The target is a CoA-binding protein from Actinomycetes, possibly a single domain of it: MIFSDPASVAVVGASDDPAKWGHWLARGALTGRDRRAVHLVNRGGGSVLSHPTVRSLSELAEAPELVVLAVPAAHVPAVVDEALAVGVRGFVGIPSGIDDRVIGRIREAGARLLGPNCLGVFDAATS

The starting nanobody, numbered sequentially along its chain, is: QVQLVESGGGLVQAGGSLRLSCAASGRTDSFFLAGWFRQAPGKEREFVAVVIWSSGSTDYAHSVKGRFTISRDNAKNTVYLQMNSLKPEDTAVYYCAVLALTDDDFFYGYWGQGTQVTVSS

A model of the two together, with the target as the first chain:
């Protein structure tokens, strides 16, 4: 329930490349920016979809309520560790092959992997 | 867990039409996004079309807008690409891609193997 209408969302792996999931997830999240804080995270910096980015979650003043993991599976462990350290409690995982130990760390921290209720962040604003 | 199989590709004359299908098999609880991408020889993969599964909202690459239509069939877990007024520059391998929820409450991105579309002049 709390993550069906989060006050803030960060898309980690946001990209201008439309061949990547991070592009479409960032686009969907930005359509809701009147209702919530939207952060785009890209290690290269600059802007994505003409919206400013930060290079890492640690650059944000406060932990986002929801983190979208739109990075390759190999990069997910480091992003999850950073997110948990700043107090993130909700995750959406995008790549297949995320290590079960990483999923276990999310659950041990009392954070949640989110199901269909979080899809409204990306959908309701675009229809 | 989820396999995507494209079909409907082939050789067609310029100005012709093809309909691509992408059927999901395996266990899926819901799709969030589905799309079509393509890669011509010697070029990078490019976006063609996307549909948001729940709302049916769509978007297209500028080069195909007005000629191609993406659609989906929720009952069959199938996404389609109707390609009309085909041009030689539409020649490519076409890939289906989806973002889907599985039984472990985790979203995964899946890609099909691709289907060849060849448009002769």
């Amino acid at each position: 329930m709390i993550f069906s209408d989060p006050a803030s969302v960060a898309v980690v792996g946001a990209s201008d490349d439309p061949a990547k999931w991070g592009h479409w997830l960032a686009r969907g999240a930005l359509t809701g920016r009147d209702r919530r804080a939207v952060h785009l995270v890209n290690r290269g910096g600059g802007s994505v979809l003409s919206h400013p980015t930060v290079r890492s979650l640690s650059e944000l003043a406060e932990a986002p309520e929801l983190v979208v993991l739109a990075v390759p599976a190999a990069h997910v462990p480091a992003v999850v560790d950073e997110a948990l350290a700043v107090g993130v409690r909700g995750f959406v995982g995008i790549p297949s092959g995320i290590d079960d130990r990483v999923i276990g760390r999310i659950r041990e921290a009392g954070a949640r992997l989110l199901g269909p209720n979080c899809l409204g962040v990306f959908d309701a604003a675009t229809s | 867990q989820v396999q995507l199989v494209e079909s409907g590709g082939g050789l067609v004359q310029a100005g012709g039409s093809l309909r691509l299908s992408c059927a999901a098999s395996g266990r899926t609880d819901s799709f969030f996004l589905a799309g079509w991408f393509r890669q011509a020889p010697g070029k990078e993969r490019e976006f063609v079309a996307v549909v948001i599964w729940s709302s049916g909202s769509t978007d297209y690459a500028h080069s195909v807008k007005g000629r191609f239509t993406i659609s989906r069939d929720n009952a069959k877990n199938t996404v389609y690409l109707q390609m009309n007024s085909l041009k030689p520059e539409d020649t490519a391998v076409y890939y289906c891609a989806v973002l889907a929820l599985t039984d472990d409450d985790f979203f995964y991105g899946y890609w099909g193997q691709g289907t060849q579309v060849t448009v002769s002049s």

All structures and effects here come from comparing computer predictions, not from measurements.

The first round makes L33→W + D59→S. Binder L33, in CDR1, rests against the target's helical W21 and W24, while D59, in CDR2, forms a salt bridge with target R27. Under this pair, predicted affinity moves downward, so the starting design remains the incumbent. The variant has no reliable placement, leaving added bulk and lost charge both as suspects.

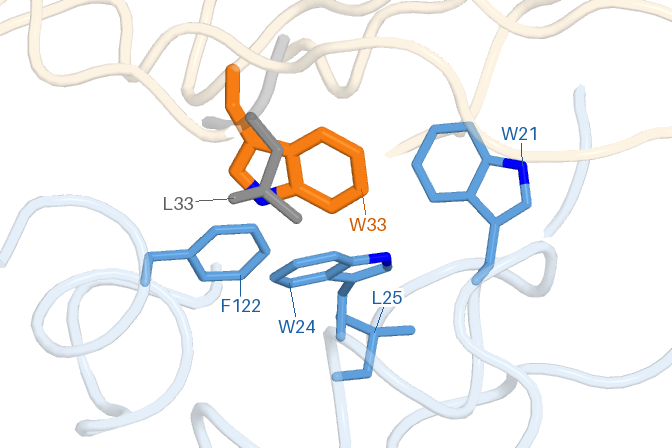
L33→W near target W21, W24, L25 and F122, with the old side chain gray, the new one orange and target residues blue. In every panel, a dashed line is a polar contact in that particular model; the text counts only contacts that most of the models share.

Next comes S54→R, at a CDR2 serine that hydrogen-bonds to D123 in a target loop. This variant is predicted to bind more tightly and becomes the incumbent. The arginine reaches target T126, and binder framework residues F37 and W111 now meet target W21. No salt bridge appears, so longer reach or better seating may be the reason.

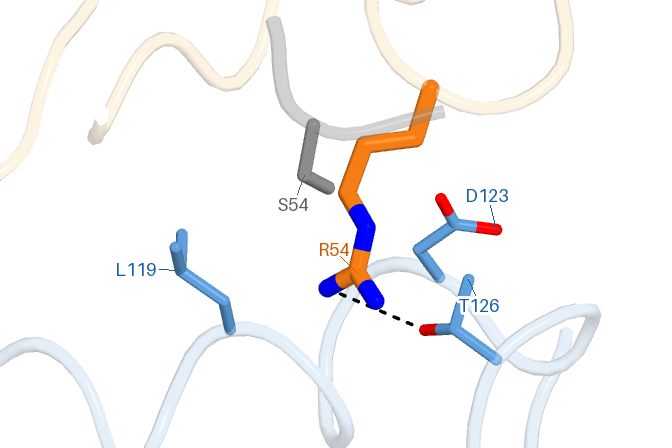
S54→R with target L119, D123 and T126.

R54→Q + D59→N + G109→K alters the binder's contact with target T126, its salt bridge to R27, and a CDR3 glycine that grazes W21. The predicted effect is to weaken binding greatly, and the variant is dropped. Its position on the target is uncertain. Neutralizing binder D59 could contribute, as could crowding at 109.

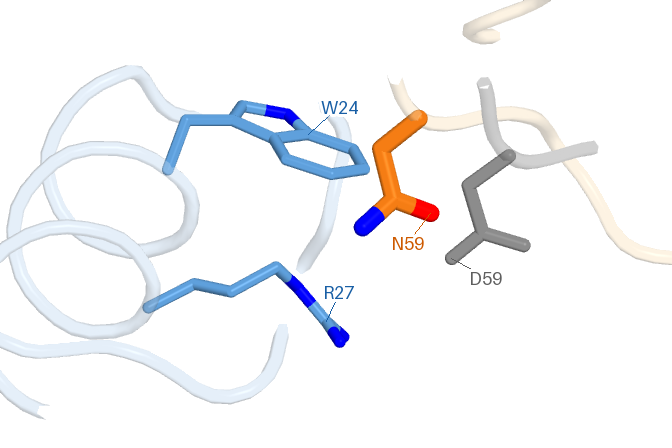
D59→N with target W24 and R27.

L101→I + D105→Y changes CDR3. Binder L101 touches target G115, P116 and L119, while D105 lies along L113 to G115 and hydrogen-bonds to the G115 backbone. Modelled affinity moves upward, and both replacements are kept. Isoleucine retains the same partners, and tyrosine covers the same stretch without that hydrogen bond. A ring plausibly suits this leucine-rich strand better than a charge, though the isoleucine may share the credit.

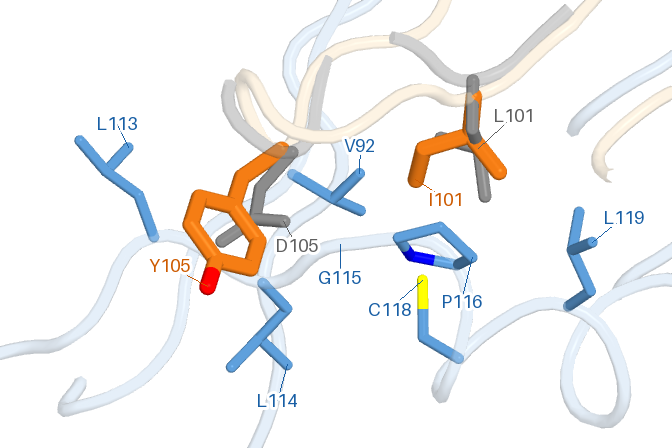
D105→Y + L101→I with target V92, L113 to P116, C118 and L119.

L99→P + Y105→D + F107→T also falls within CDR3. Binder L99 contacts target W21 and L25, and Y105 covers L113 to G115. F107 sits among target L25, V92, I94, L119 and F122, with a backbone hydrogen bond to G93. The variant is expected to bind far less tightly and is discarded. No dependable pose emerges. Shrinking these side chains probably strips away nonpolar contact, and proline may distort the loop.

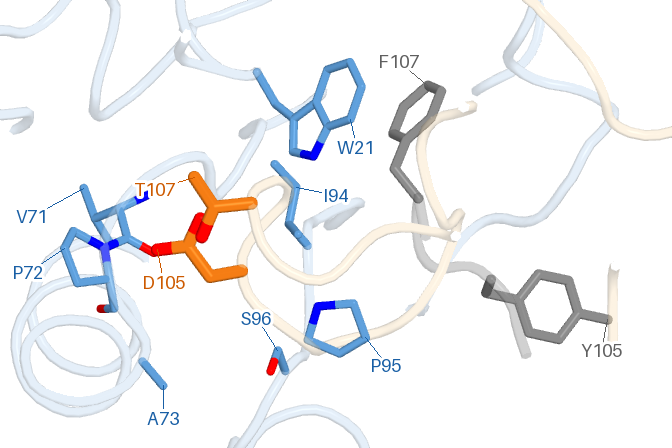
F107→T + Y105→D, laid onto the earlier pose, with target W21, V71 to A73 and I94 to S96.

In I52→F + F106→Q, the CDR2 isoleucine only brushes target D123, while the CDR3 phenylalanine touches target G93, I98, I103 and L113. The pair strengthens predicted binding and is carried forward. Binder F52 spans target W24, R27, G28 and D123, Q106 turns toward P95 and S96, and binder S55 gains hydrogen bonds to target D123. Filling space beside the helix may outweigh what is lost, including binder F107's backbone bond.

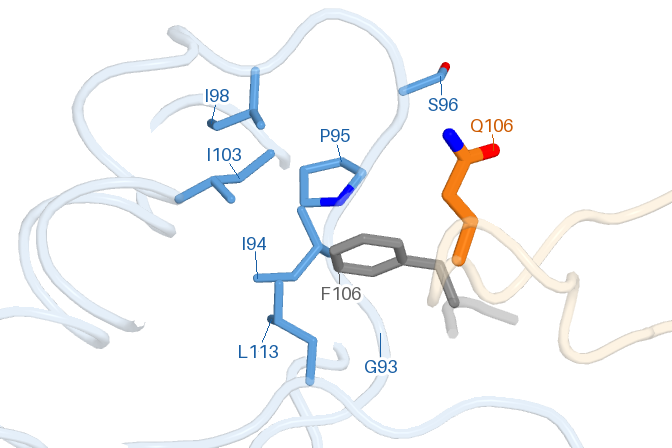
F106→Q with target G93 to S96, I98, I103 and L113.

L33→M + F52→R replaces a leucine touching target W24 and that newly added ring. Computed affinity falls, and the incumbent stays. Methionine reaches both target W21 and W24, but arginine puts a positive charge near target R27, and binder S57 and T58 lose their hydrogen bonds to that residue. Repulsion is a likely contributor.

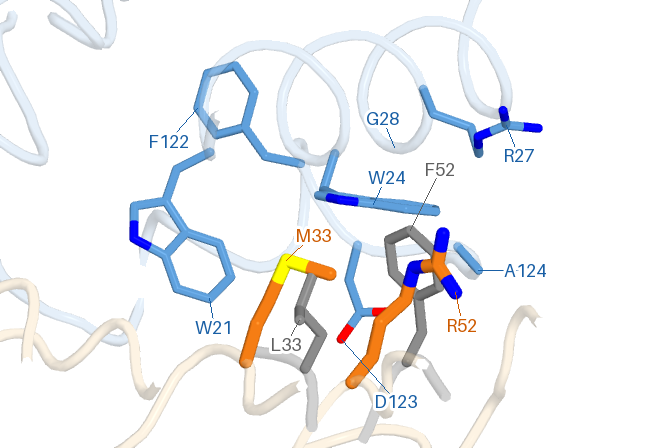
F52→R + L33→M with target W21, W24, R27, G28 and F122 to A124.

L33→R changes only the leucine against target W24. Taken alone, it is predicted to give far weaker binding and is rejected. Yet the arginine hydrogen-bonds to the backbone of target W24 and F122 and forms a salt bridge with D123. Burying a charge among aromatic rings probably costs more than these bonds repay, and binder F52 and S55 also lose contacts with target D123.

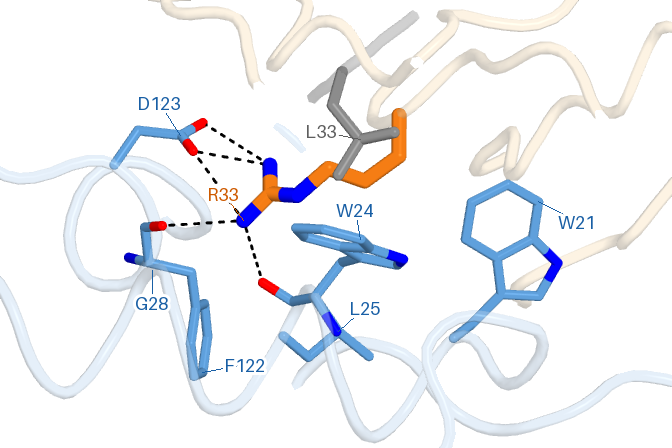
L33→R with target W21, W24, L25, G28, F122 and D123.

R54→S + Y105→D restores two starting residues. By now binder R54 touches target L119 and makes a backbone hydrogen bond to D123, while Y105 lies against L113 and L114 and bonds backbone to backbone with G93 and I94. The reversal sharply weakens modelled binding and is not kept. Serine hardly reaches target D123, and aspartate sits by L114 to P116 without the backbone bonds. Both CDR loops seem to lose purchase.

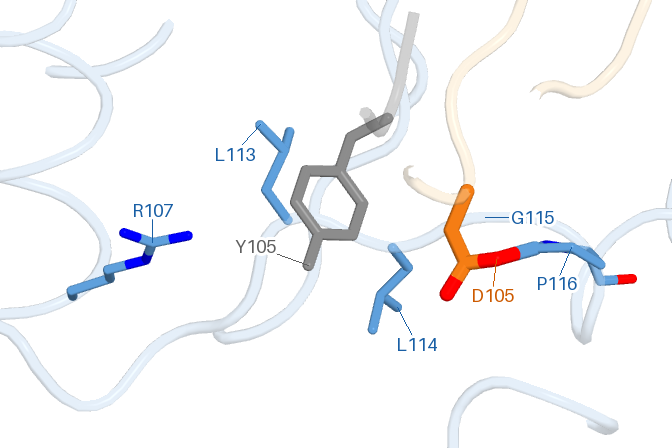
Y105→D with target R107 and L113 to P116.

The next round tries R54→I + S55→L + I101→M. Binder R54 and S55 both hydrogen-bond to target D123, and I101 contacts target V92, G115, P116 and L119. Predicted affinity drops steeply, so nothing carries over. Methionine keeps the same partners, but neither CDR2 replacement keeps a hydrogen bond. Surrounding the target's aspartate with nonpolar side chains is the likelier problem.

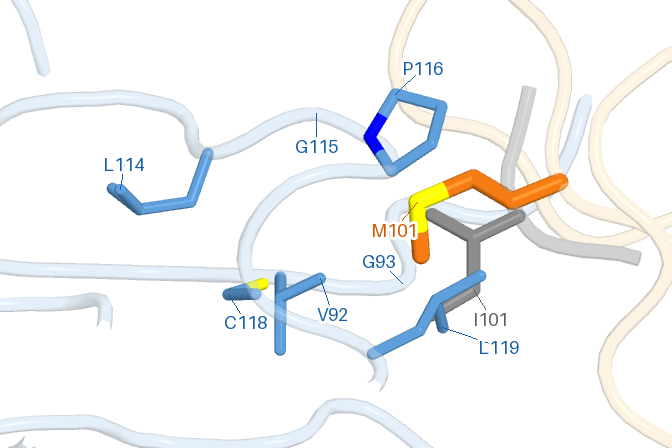
I101→M with target V92, G93, L114 to P116, C118 and L119.

V50→L + R54→T alters a CDR2 valine against target W24 and the arginine beside L119 and D123. The variant is expected to bind less tightly than the incumbent, which stands. Leucine still meets target W24, and threonine keeps the backbone bond to D123 but misses L119. Either lost reach or extra bulk at 50 could be responsible.

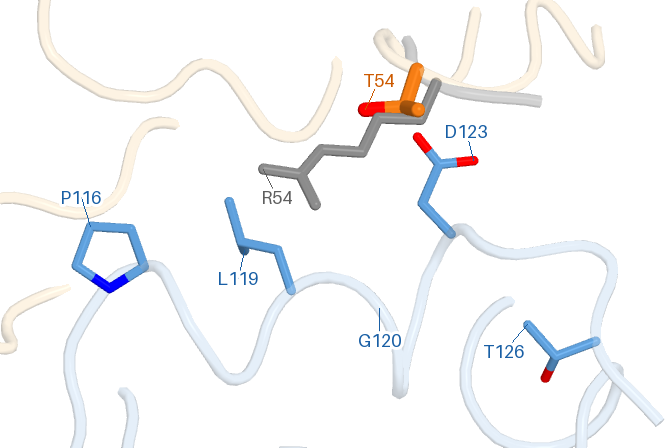
R54→T with target P116, L119, G120, D123 and T126.

I101→A + Y105→D + F107→T shortens CDR3 residues that touch, respectively, the target's P116 and L119 region, its L113 and L114 strand, and its L25, V68, V92 and G93. This greatly weakens computed binding and is set aside. The binder shifts: alanine retains only target P116, aspartate finds no lasting partner, and threonine skims I94. The hydrophobic surface apparently needs larger nonpolar side chains.

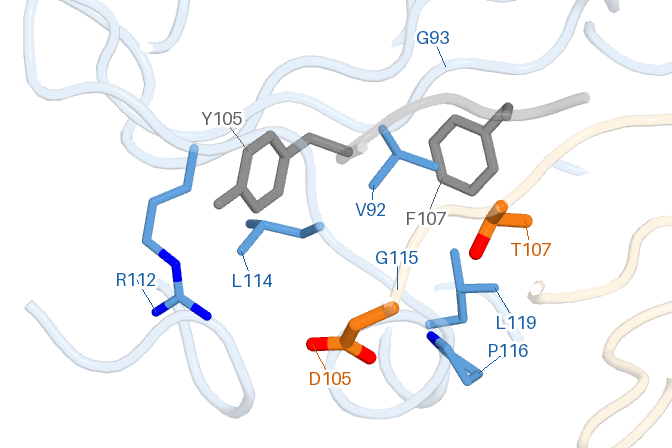
F107→T + Y105→D, with the old binder laid onto the new pose, near target V92, G93, R112, L114 to P116 and L119.

In L33→V + D104→G + F107→M, binder L33 touches target W24, D104 in CDR3 has no stable partner, and F107 occupies the site by target L25 and V92. Predicted affinity rises, giving a new incumbent. Valine meets target W21, and glycine lies lightly along L114 to P116. Methionine contacts target L25 and G93 and gains a backbone hydrogen bond to I94. A flexible nonpolar chain and one less charge may let CDR3 settle better, but the contributions cannot be separated.

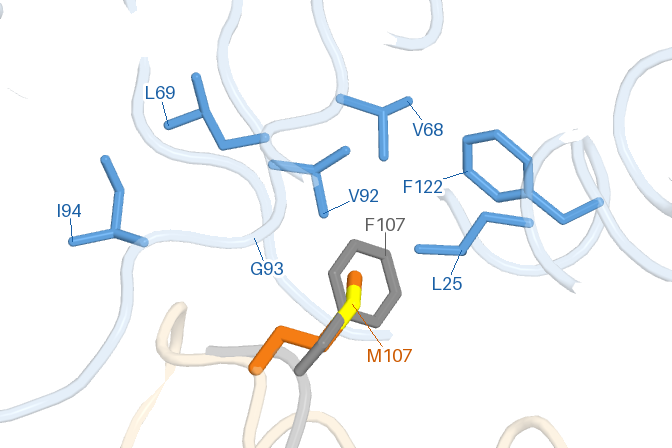
F107→M with target L25, V68, L69, V92 to I94 and F122.

F32→Y + L99→P changes a CDR1 ring nestled among target W24, L25, L119, F122 and D123, and the leucine against W21 and L25. The variant is modelled as binding much less tightly and is dropped. It takes a different pose, in which tyrosine loses target W24 and F122 and proline loses L25. A hydroxyl may fit this nonpolar site poorly, or proline may reshape CDR3.

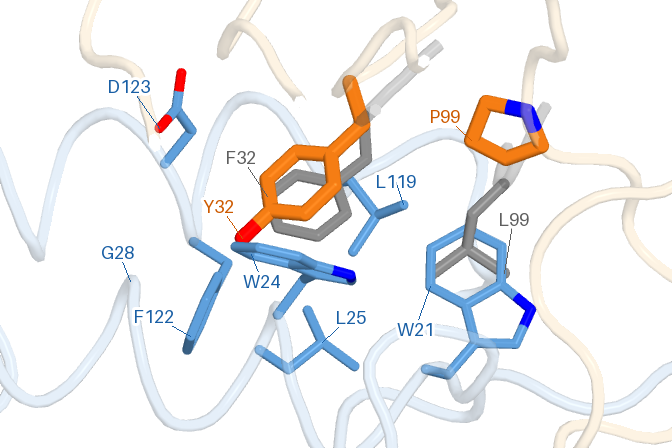
F32→Y + L99→P with target W21, W24, L25, G28, L119, F122 and D123.

S57→D + G109→I replaces small binder residues at the fringes of target R27 and W21, respectively. The expected result is much weaker binding, and the incumbent holds. Aspartate forms no salt bridge. Isoleucine presses against target W21, while binder F32, F52 and R54 lose contact with target D123. Bulk at 109 may lever the binder out of place.

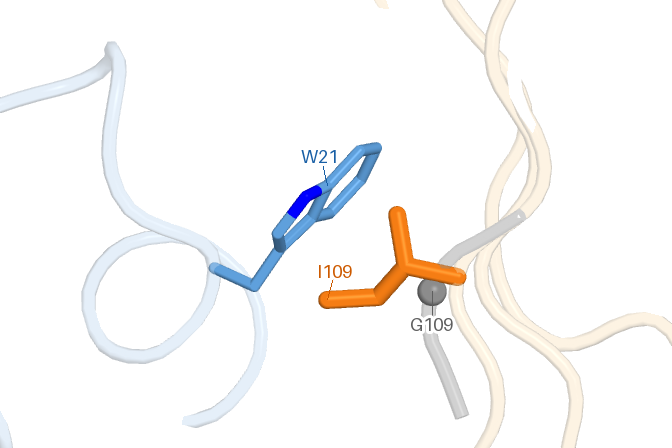
G109→I with target W21.

R54→Y replaces the arginine whose backbone bonds to target D123. Predicted affinity barely moves, and arginine is retained. Tyrosine lacks that bond but leans on target L119, suggesting that a large side chain can serve here without a positive charge.

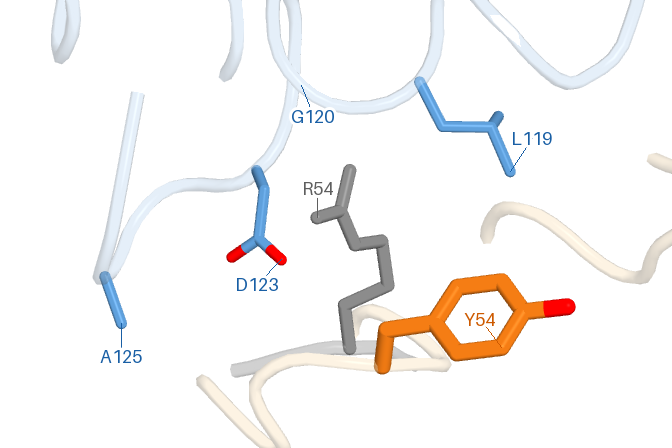
R54→Y with target L119, G120, D123 and A125.

S30→R + F52→W + D59→E enlarges a CDR1 serine against target P116, the ring over W24, G28 and D123, and the aspartate paired with R27. This variant is predicted to bind far less tightly and is rejected. The P116 contact and the salt bridge survive, while binder positions 32 and 52 lose target D123. Crowding is possible, but these modest changes do not explain so large a drop.

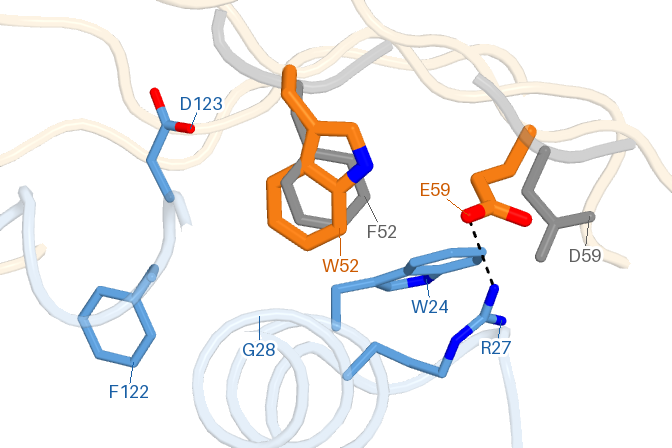
F52→W + D59→E with target W24, R27, G28, F122 and D123.

The best design overall carries L33→V + I52→F + S54→R + L101→I + D104→G + D105→Y + F106→Q + F107→M. It has a confidently modelled interface and is predicted to bind far more tightly than the start: QVQLVESGGGLVQAGGSLRLSCAASGRTDSFFVAGWFRQAPGKEREFVAVVFWRSGSTDYAHSVKGRFTISRDNAKNTVYLQMNSLKPEDTAVYYCAVLAITDGYQMYGYWGQGTQVTVSS

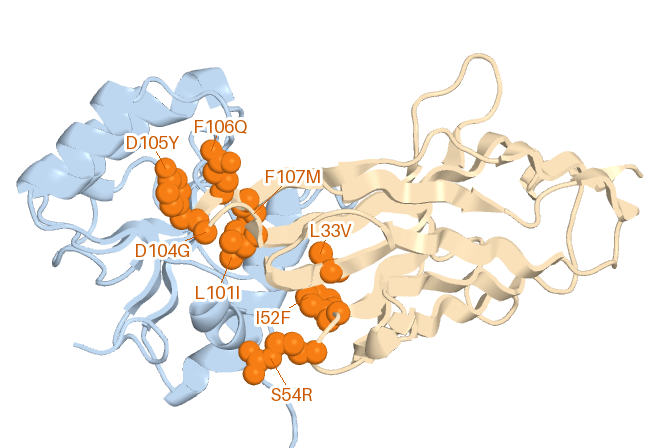
The final complex, with the target pale blue, the binder pale orange and side chains that differ from the start as orange spheres.

For this target, the predictions favor well-fitted nonpolar side chains over the W21, W24 and L25 helix: phenylalanine at binder positions 32 and 52, and aliphatic residues at 33, 50 and 99, supported by framework F37, F47 and W111. In CDR3 they favor I101, Y105 and M107 against the target's G93, I94 and L113 to L119 surface, with Q106 beside P95 and S96. At the polar edge, they favor binder D59 opposite target R27, hydrogen bonds from binder 53 to 55 to target D123, and a large residue at 54.

The clearest thing to avoid is arginine at binder 33. Evidence from combined replacements also argues against positive charge near target R27, nonpolar residues replacing S55, proline at 99, aspartate at 105, threonine at 107 and bulk at 109.